The target was the FMN-binding split barrel domain-containing general stress protein: MAATDDTARVWDLAEKISVAMLATWDGRNPHARPMSAHIARDENAFYFLADKRHHKDEDIRKFPTVCLAFADASDHKYVSISGEASVSSDRAKIKELWSAWAKAWWDSPDDPNVCVLKVVPTEAEYWDTPGKVISSIKMAVAAATGSRPDIGENRKVAM

The starting binder was a nanobody (VHH): QVQLVESGGGVVQPGRSLRLSCAASGFVLGINFMGWYRQAPGKQRELVARINVFSGITNYADSVKGRFTISRDNSKNTMYLQMNSLKPEDTAVYYCAADIVLPGGSYTRYWGQGTQVTVSS

Here is the predicted structure of the unmutated complex.
């Protein structure tokens, strides 16, 4: 019951934030870049349309474990998702994911430079901090009683 | 390049409504998000509302939830902010923004010129 609610919250936050920092490993260093996510909750997957010329698909093939970090600093919402990544040129999937955004960057879903990055989540953590007023009140009450204040939610969820 | 032109600002009494408009032109196909930000004198610019152009999912600042509604007319490349139950605290310059996420993994934001909203008796 609680795990199901936490899983739903992870998907909800990821959808609302929608841009992820995708962190990959090249065998020596981690690298991260902003990517616009297509969230496929019903498939338990995150998809990204990407350009082969600008992505490190070789790194992903060698080191498929990646991290997706979604952050909304203004609303104090954050999600960290560990997952297994794969890269393909599946034309049917590219056409399924094709959007008006894609038309800005590629002429056609048949463009040989277009690829799909799929991330299957394995676990997640999220920070769903209560509003400023609620957080401030809890901190003041905790300080008055000598207890550590509850300044927000941090939950780890198996995906 | 993206050009953004705001309209609809003005002076209104508390409890009244205003509707802001933002017309986007230029490279509009690449826009991922459109949003409204505001800046009151002496304060940092803050997000008011944002809409994902493709999914329609919206985000609101806590201070405006239930009072403001962001929407978009796909056929006109125009975004709106319906501001109901206006309070003196809503007084600010309101800016339209458009965000583009590049397929190479970068992020660009364009701003409009701003439109003044003043809520006073």
């Amino acid at each position: 019951m609680a795990a199901t609610d936490d899983t739903a919250r992870v998907w909800d936050l990821a959808e609302k934030i929608s841009v992820a920092m995708l962190a990959t490993w090249d065998g020596r260093n981690p690298h991260a870049r902003p990517m616009s996510a297509h969230i496929a909750r019903d498939e338990n997957a995150f998809y990204f349309l990407a350009d082969k010329r600008h992505h490190k698909d070789e790194d992903i093939r060698k080191f498929p474990t990646v991290c997706l970090a979604f952050a909304d600093a203004s609303d104090h919402k954050y999600v960290s998702i560990s997952g297994e990544a794969s890269v393909s040129s599946d034309r049917a999937k590219i056409k399924e994911l094709w959007s008006a955004w894609a038309k800005a960057w590629w002429d056609s879903p048949d463009d040989p430079n277009v690829c799909v990055l799929k991330v299957v989540p394995t676990e997640a953590e999220y920070w769903d901090t209560p509003g400023k007023v609620i957080s401030s009140i809890k901190m003041a009450v905790a300080a008055a009683t000598g207890s550590r204040p509850d300044i927000g939610e941090n939950r780890k969820v198996a995906m | 390049q993206v050009q953004l032109v705001e309209s609809g600002g003005g002076v209104v009494q508390p409890g009244r409504s205003l509707r802001l408009s933002c017309a986007a032109s230029g490279f509009v196909l690449g826009i991922n998000f459109m949003g409204w930000y505001r800046q009151a004198p002496g304060k940092q610019r803050e997000l008011v509302a944002r809409i994902n152009v493709f999914s329609g999912i919206t985000n609101y600042a806590d201070s405006v939830k239930g009072r403001f509604t962001i929407s978009r007319d796909n056929s006109k490349n125009t975004m709106y902010l319906q501001m109901n139950s206006l309070k003196p605290e809503d007084t600010a310059v309101y800016y339209c923004a458009a965000d583009i996420v590049l397929p190479g993994g970068s992020y660009t934001r364009y701003w409009g010129q701003g439109t003044q909203v003043t809520v006073s008796s």

The site included the target's helical residues Trp101, Ala104 and Trp105, met by the binder's CDR1 and CDR3, and its strand residues Val19, Met35 and Ser36, covered by CDR3. CDR2 reached the target's Lys16, Ser18 and Trp101. Numbering is sequential along each chain and follows no antibody scheme. All structures and binding effects were model predictions, and experiments might show otherwise.

Tryptophan in place of Arg50, in CDR2, scored below the starting baseline. The arginine had held no steady contact with the target, and the variant could not be placed reliably, so the contacts left the loss unexplained.

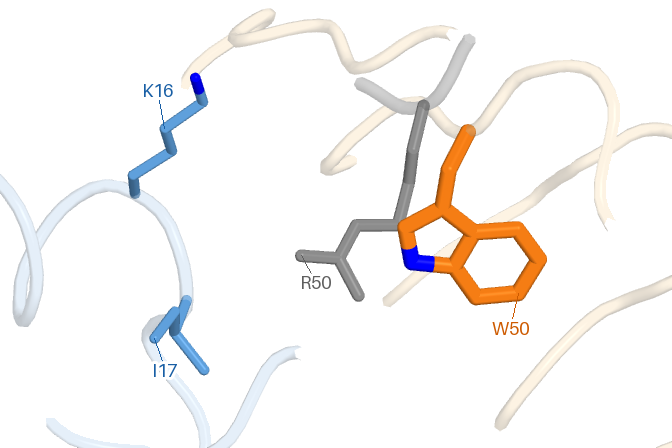
Tryptophan in place of Arg50, with the old side chain gray, the new one orange and the target's residues, here Lys16 and Ile17, blue. Dashes in these pictures mark polar contacts in a single prediction; only those that persist from model to model count as bonds in the text.

With isoleucine in place of Ser106, in CDR3, predicted binding was weaker. The serine had only grazed the target's Pro34, and the design had no dependable bound structure. A larger, nonpolar side chain may have suited this part of the loop poorly.

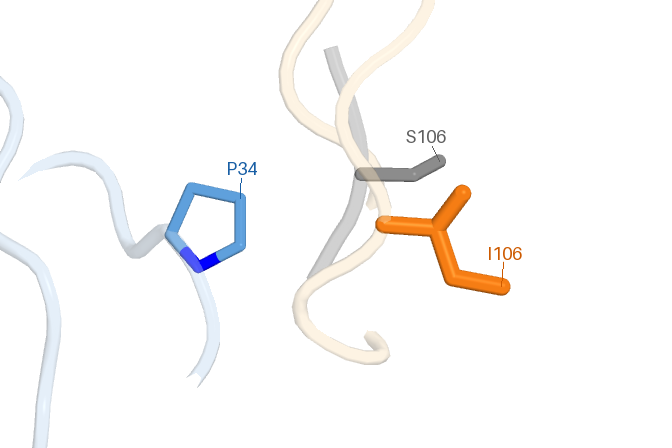
Isoleucine in place of Ser106, with the target's Pro34.

Valine in place of Ser106 also underperformed in silico. Though smaller than isoleucine, it too left the binding geometry uncertain. Both residues branch next to the backbone and lack serine's hydroxyl, and either feature could have been the problem.

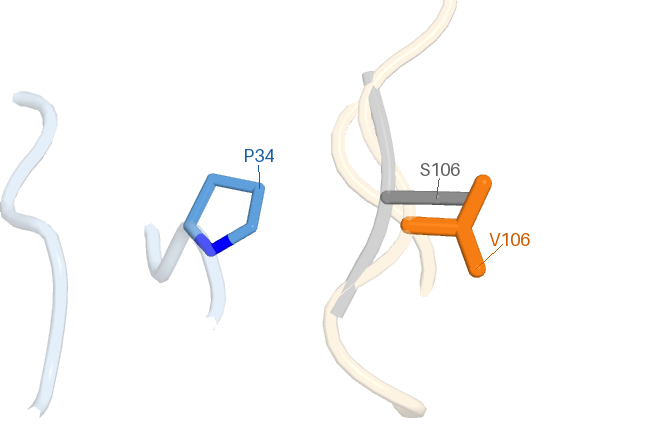
Valine in place of Ser106, with the target's Pro34.

Isoleucine in place of Gly30, in CDR1, was predicted to be damaging. The glycine had lightly touched the target's Trp101 and Ala104, and no clear arrangement emerged for the variant. There was perhaps too little room against the helix for a bulky, branched side chain.

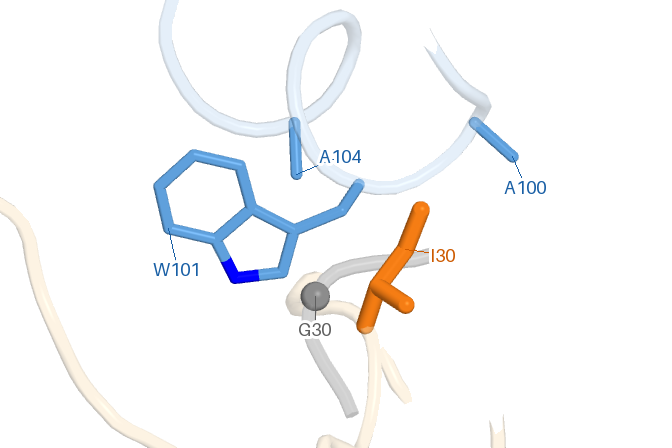
Isoleucine in place of Gly30, with the target's Ala100, Trp101 and Ala104.

Proline in place of Val101, in CDR3, scored far below the baseline. The valine had rested on the target's Val19, Met35 and Ser36 while its backbone hydrogen-bonded to the target's Trp101. The proline design could not be positioned with confidence. Proline restricts the backbone and has no amide hydrogen, so it may have disturbed both the packing and the bond.

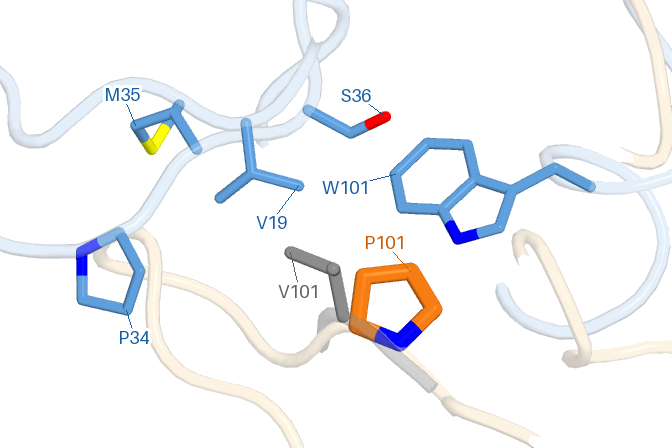
Proline in place of Val101, laid onto the earlier design's pose, with the target's Val19, Pro34, Met35, Ser36 and Trp101.

A design with phenylalanine in place of Leu29, in CDR1, was expected to be a weaker binder. Leucine had sat against the target's Ala104, whereas the variant's placement was unresolved. A rigid ring may have fitted poorly against this small helical residue.

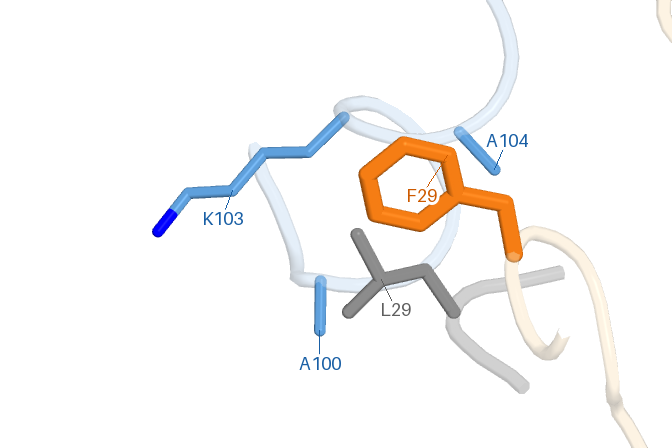
Phenylalanine in place of Leu29, laid onto the earlier design's pose, with the target's Ala100, Lys103 and Ala104.

Methionine in place of Phe54, in CDR2, was predicted to be advantageous, and this design became the baseline. The ring had packed against the target's Trp101, while methionine only brushed that residue, Ser99 and Ala100. Lighter contact did not itself explain the gain, though a flexible chain may have been easier to accommodate there.

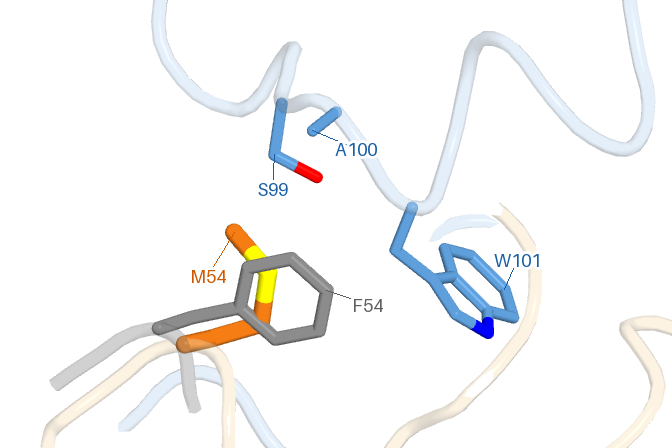
Methionine in place of Phe54, with the target's Ser99, Ala100 and Trp101.

Phenylalanine in place of Leu29, now alongside Met54, scored far below the new baseline. Leucine's contact with the target's Ala104 again gave way to an uncertain complex, suggesting that the ring was a poor fit whichever of the two residues occupied position 54.

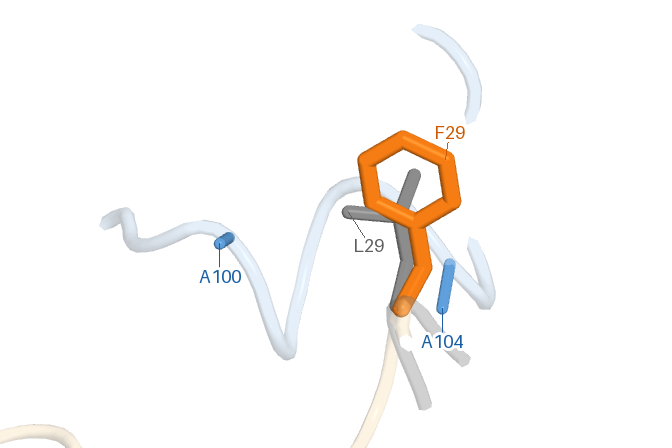
Phenylalanine in place of Leu29, with the target's Ala100 and Ala104.

Predicted binding was weaker with phenylalanine in place of Tyr107, in CDR3. Tyrosine had lain against the target's Pro34, a common pairing of aromatic ring and proline, but phenylalanine scarcely reached it. The substitution removed only a hydroxyl, which may have helped hold the ring in position.

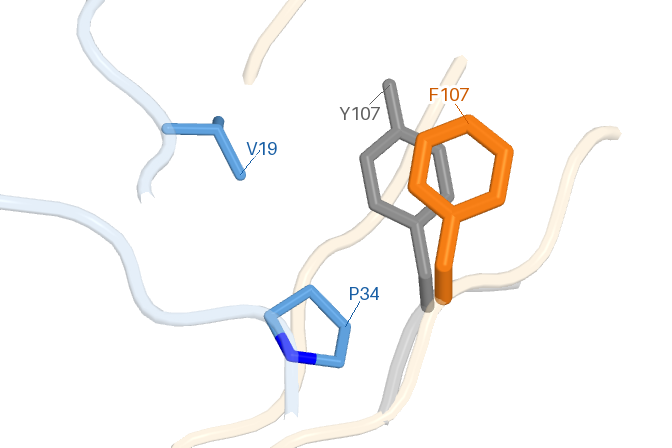
Phenylalanine in place of Tyr107, with the target's Val19 and Pro34.

Glutamate in place of Gly105, in CDR3, was predicted to be severely damaging. The glycine had skimmed the target's Arg33, Pro34 and Met35, and the variant had no well-defined binding mode. Although glutamate could in principle pair with that arginine, the loop probably depended on glycine's small size or backbone freedom.

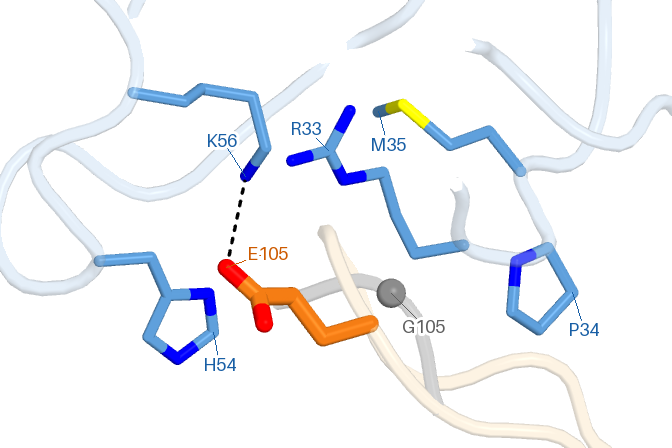
Glutamate in place of Gly105, with the target's Arg33, Pro34, Met35, His54 and Lys56.

Aspartate in place of Leu29 was predicted to be tolerated, scoring about level with the baseline, and was not carried forward. It leaned on the target's Ala104 as leucine had. This position therefore seemed more sensitive to bulk or shape than to polarity.

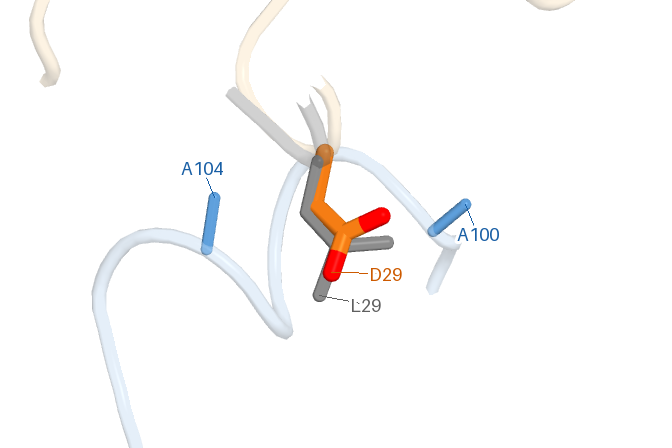
Aspartate in place of Leu29, with the target's Ala100 and Ala104.

A design with alanine in place of Gly30 and glutamine in place of Gly104 outperformed the baseline in silico, and both substitutions were kept. In CDR1, glycine's faint contacts with the target's helix became packing between Ala30 and the target's Trp105, suggesting that a methyl group fitted where isoleucine had not. In CDR3, Gly104 had made a backbone hydrogen bond to the target's His54. Gln104 instead lay against that histidine and made a backbone hydrogen bond to the target's Lys56. The binder's Arg50 also gained a hydrogen bond to the backbone of the target's Ile17. Neither substitution could be credited alone.

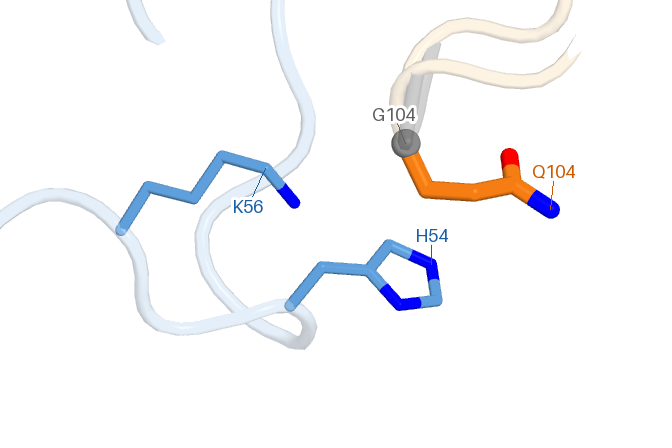
Glutamine in place of Gly104, with the target's His54 and Lys56.

Glycine in place of Gln104, together with phenylalanine in place of Tyr107, scored below that baseline. Glycine kept only a glancing contact with the target's His54 and lost the bond to Lys56. Phenylalanine stayed on the target's Pro34 but no longer covered Val19, and the binder's Arg50 lost its hydrogen bonds to the target's backbone at Lys16 and Ile17. Since phenylalanine here had already been unfavorable alone, the design did not establish what Gln104 contributed.

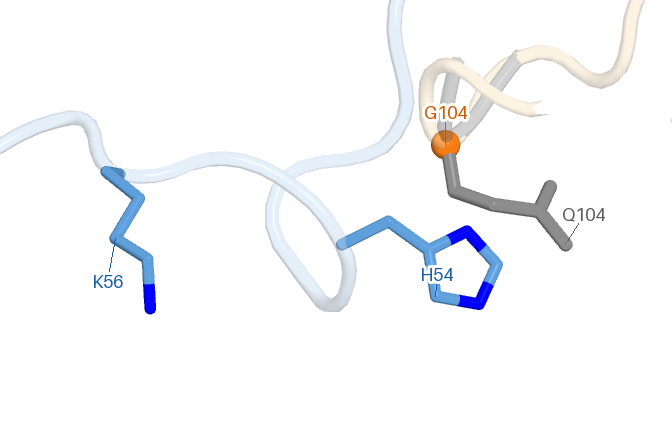
Glycine in place of Gln104, with the target's His54 and Lys56.

With tryptophan in place of Pro103, in CDR3, the design was expected to be a much weaker binder. Proline had nestled against the target's Trp101, Trp105 and Trp106. Tryptophan kept those partners and also reached the target's Ala50, Asp51 and His54, so lost contacts did not account for the result. Proline's compact ring may have matched the aromatic cluster better, or held the loop in shape.

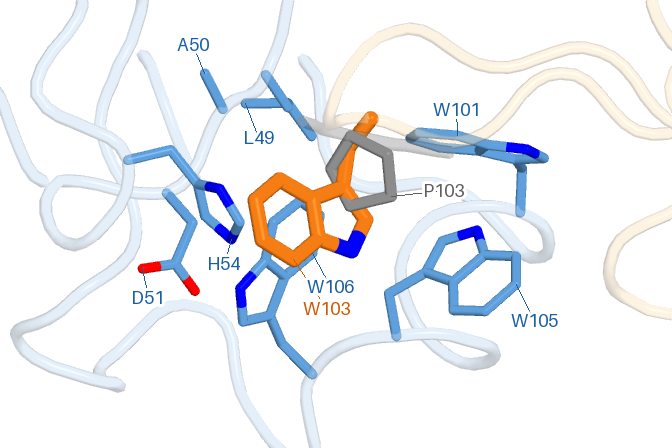
Tryptophan in place of Pro103, with the target's Leu49, Ala50, Asp51, His54, Trp101, Trp105 and Trp106.

Serine in place of Leu102, in CDR3, scored far above the baseline and was kept. Both side chains packed against the target's Trp105, and the contact changes lay elsewhere. The binder's Asn32 gained a hydrogen bond to the target's Ser36, and Val101 regained its starting contact with the target's Val19. Meanwhile, the binder's Phe33 came off the target's Ser18, and its Arg50 and Asn59 lost hydrogen bonds to the target's backbone at Ile17 and Lys16, respectively. The smaller, polar residue may have let the loops settle closer to the strands.

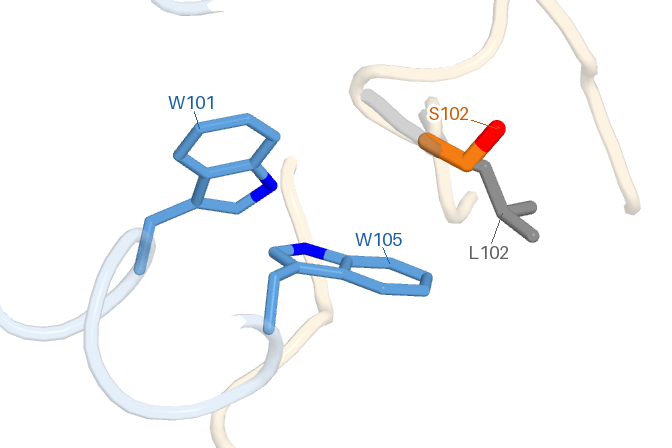
Serine in place of Leu102, with the target's Trp101 and Trp105.

The best design overall carried Ala30, Met54, Ser102 and Gln104, had a confidently modelled interface, and was predicted to bind far more strongly than the start: QVQLVESGGGVVQPGRSLRLSCAASGFVLAINFMGWYRQAPGKQRELVARINVMSGITNYADSVKGRFTISRDNSKNTMYLQMNSLKPEDTAVYYCAADIVSPQGSYTRYWGQGTQVTVSS

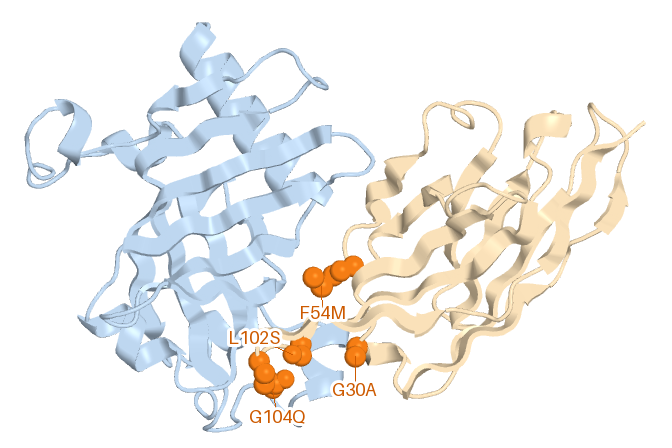
The whole final complex, with the target pale blue, the binder pale orange and the side chains that differ from the start as orange spheres.

Against this target, the predictions favored compact binder residues around the tryptophan cluster. Phe27, Ala30, Ile100 and Ser102 met the target's Trp105, and Pro103 lay against Trp101, Trp105 and Trp106. Serine was much preferred to leucine at binder position 102, and methionine was preferred to phenylalanine at 54. Along the target's strands, the models favored valine at binder position 101, glycine at 105, serine at 106 and tyrosine at 107. Polar binder residues completed the interface: Asn32 hydrogen-bonded to the target's Ser36 and Trp101, Arg50 to its Lys16 backbone, Asn52 to its Ser18 and Asn59 to its Asp72. Ala30 and Gln104 were supported only as a pair, and the binder's Asp62 remained near the like-charged Asp75 of the target, with untested effect.

The predictions argued against adding bulk to the binder as phenylalanine at 29, isoleucine at 30 or tryptophan at 50 or 103. They also disfavored proline at 101, glutamate at 105, branched nonpolar residues at 106 and removal of the hydroxyl at 107.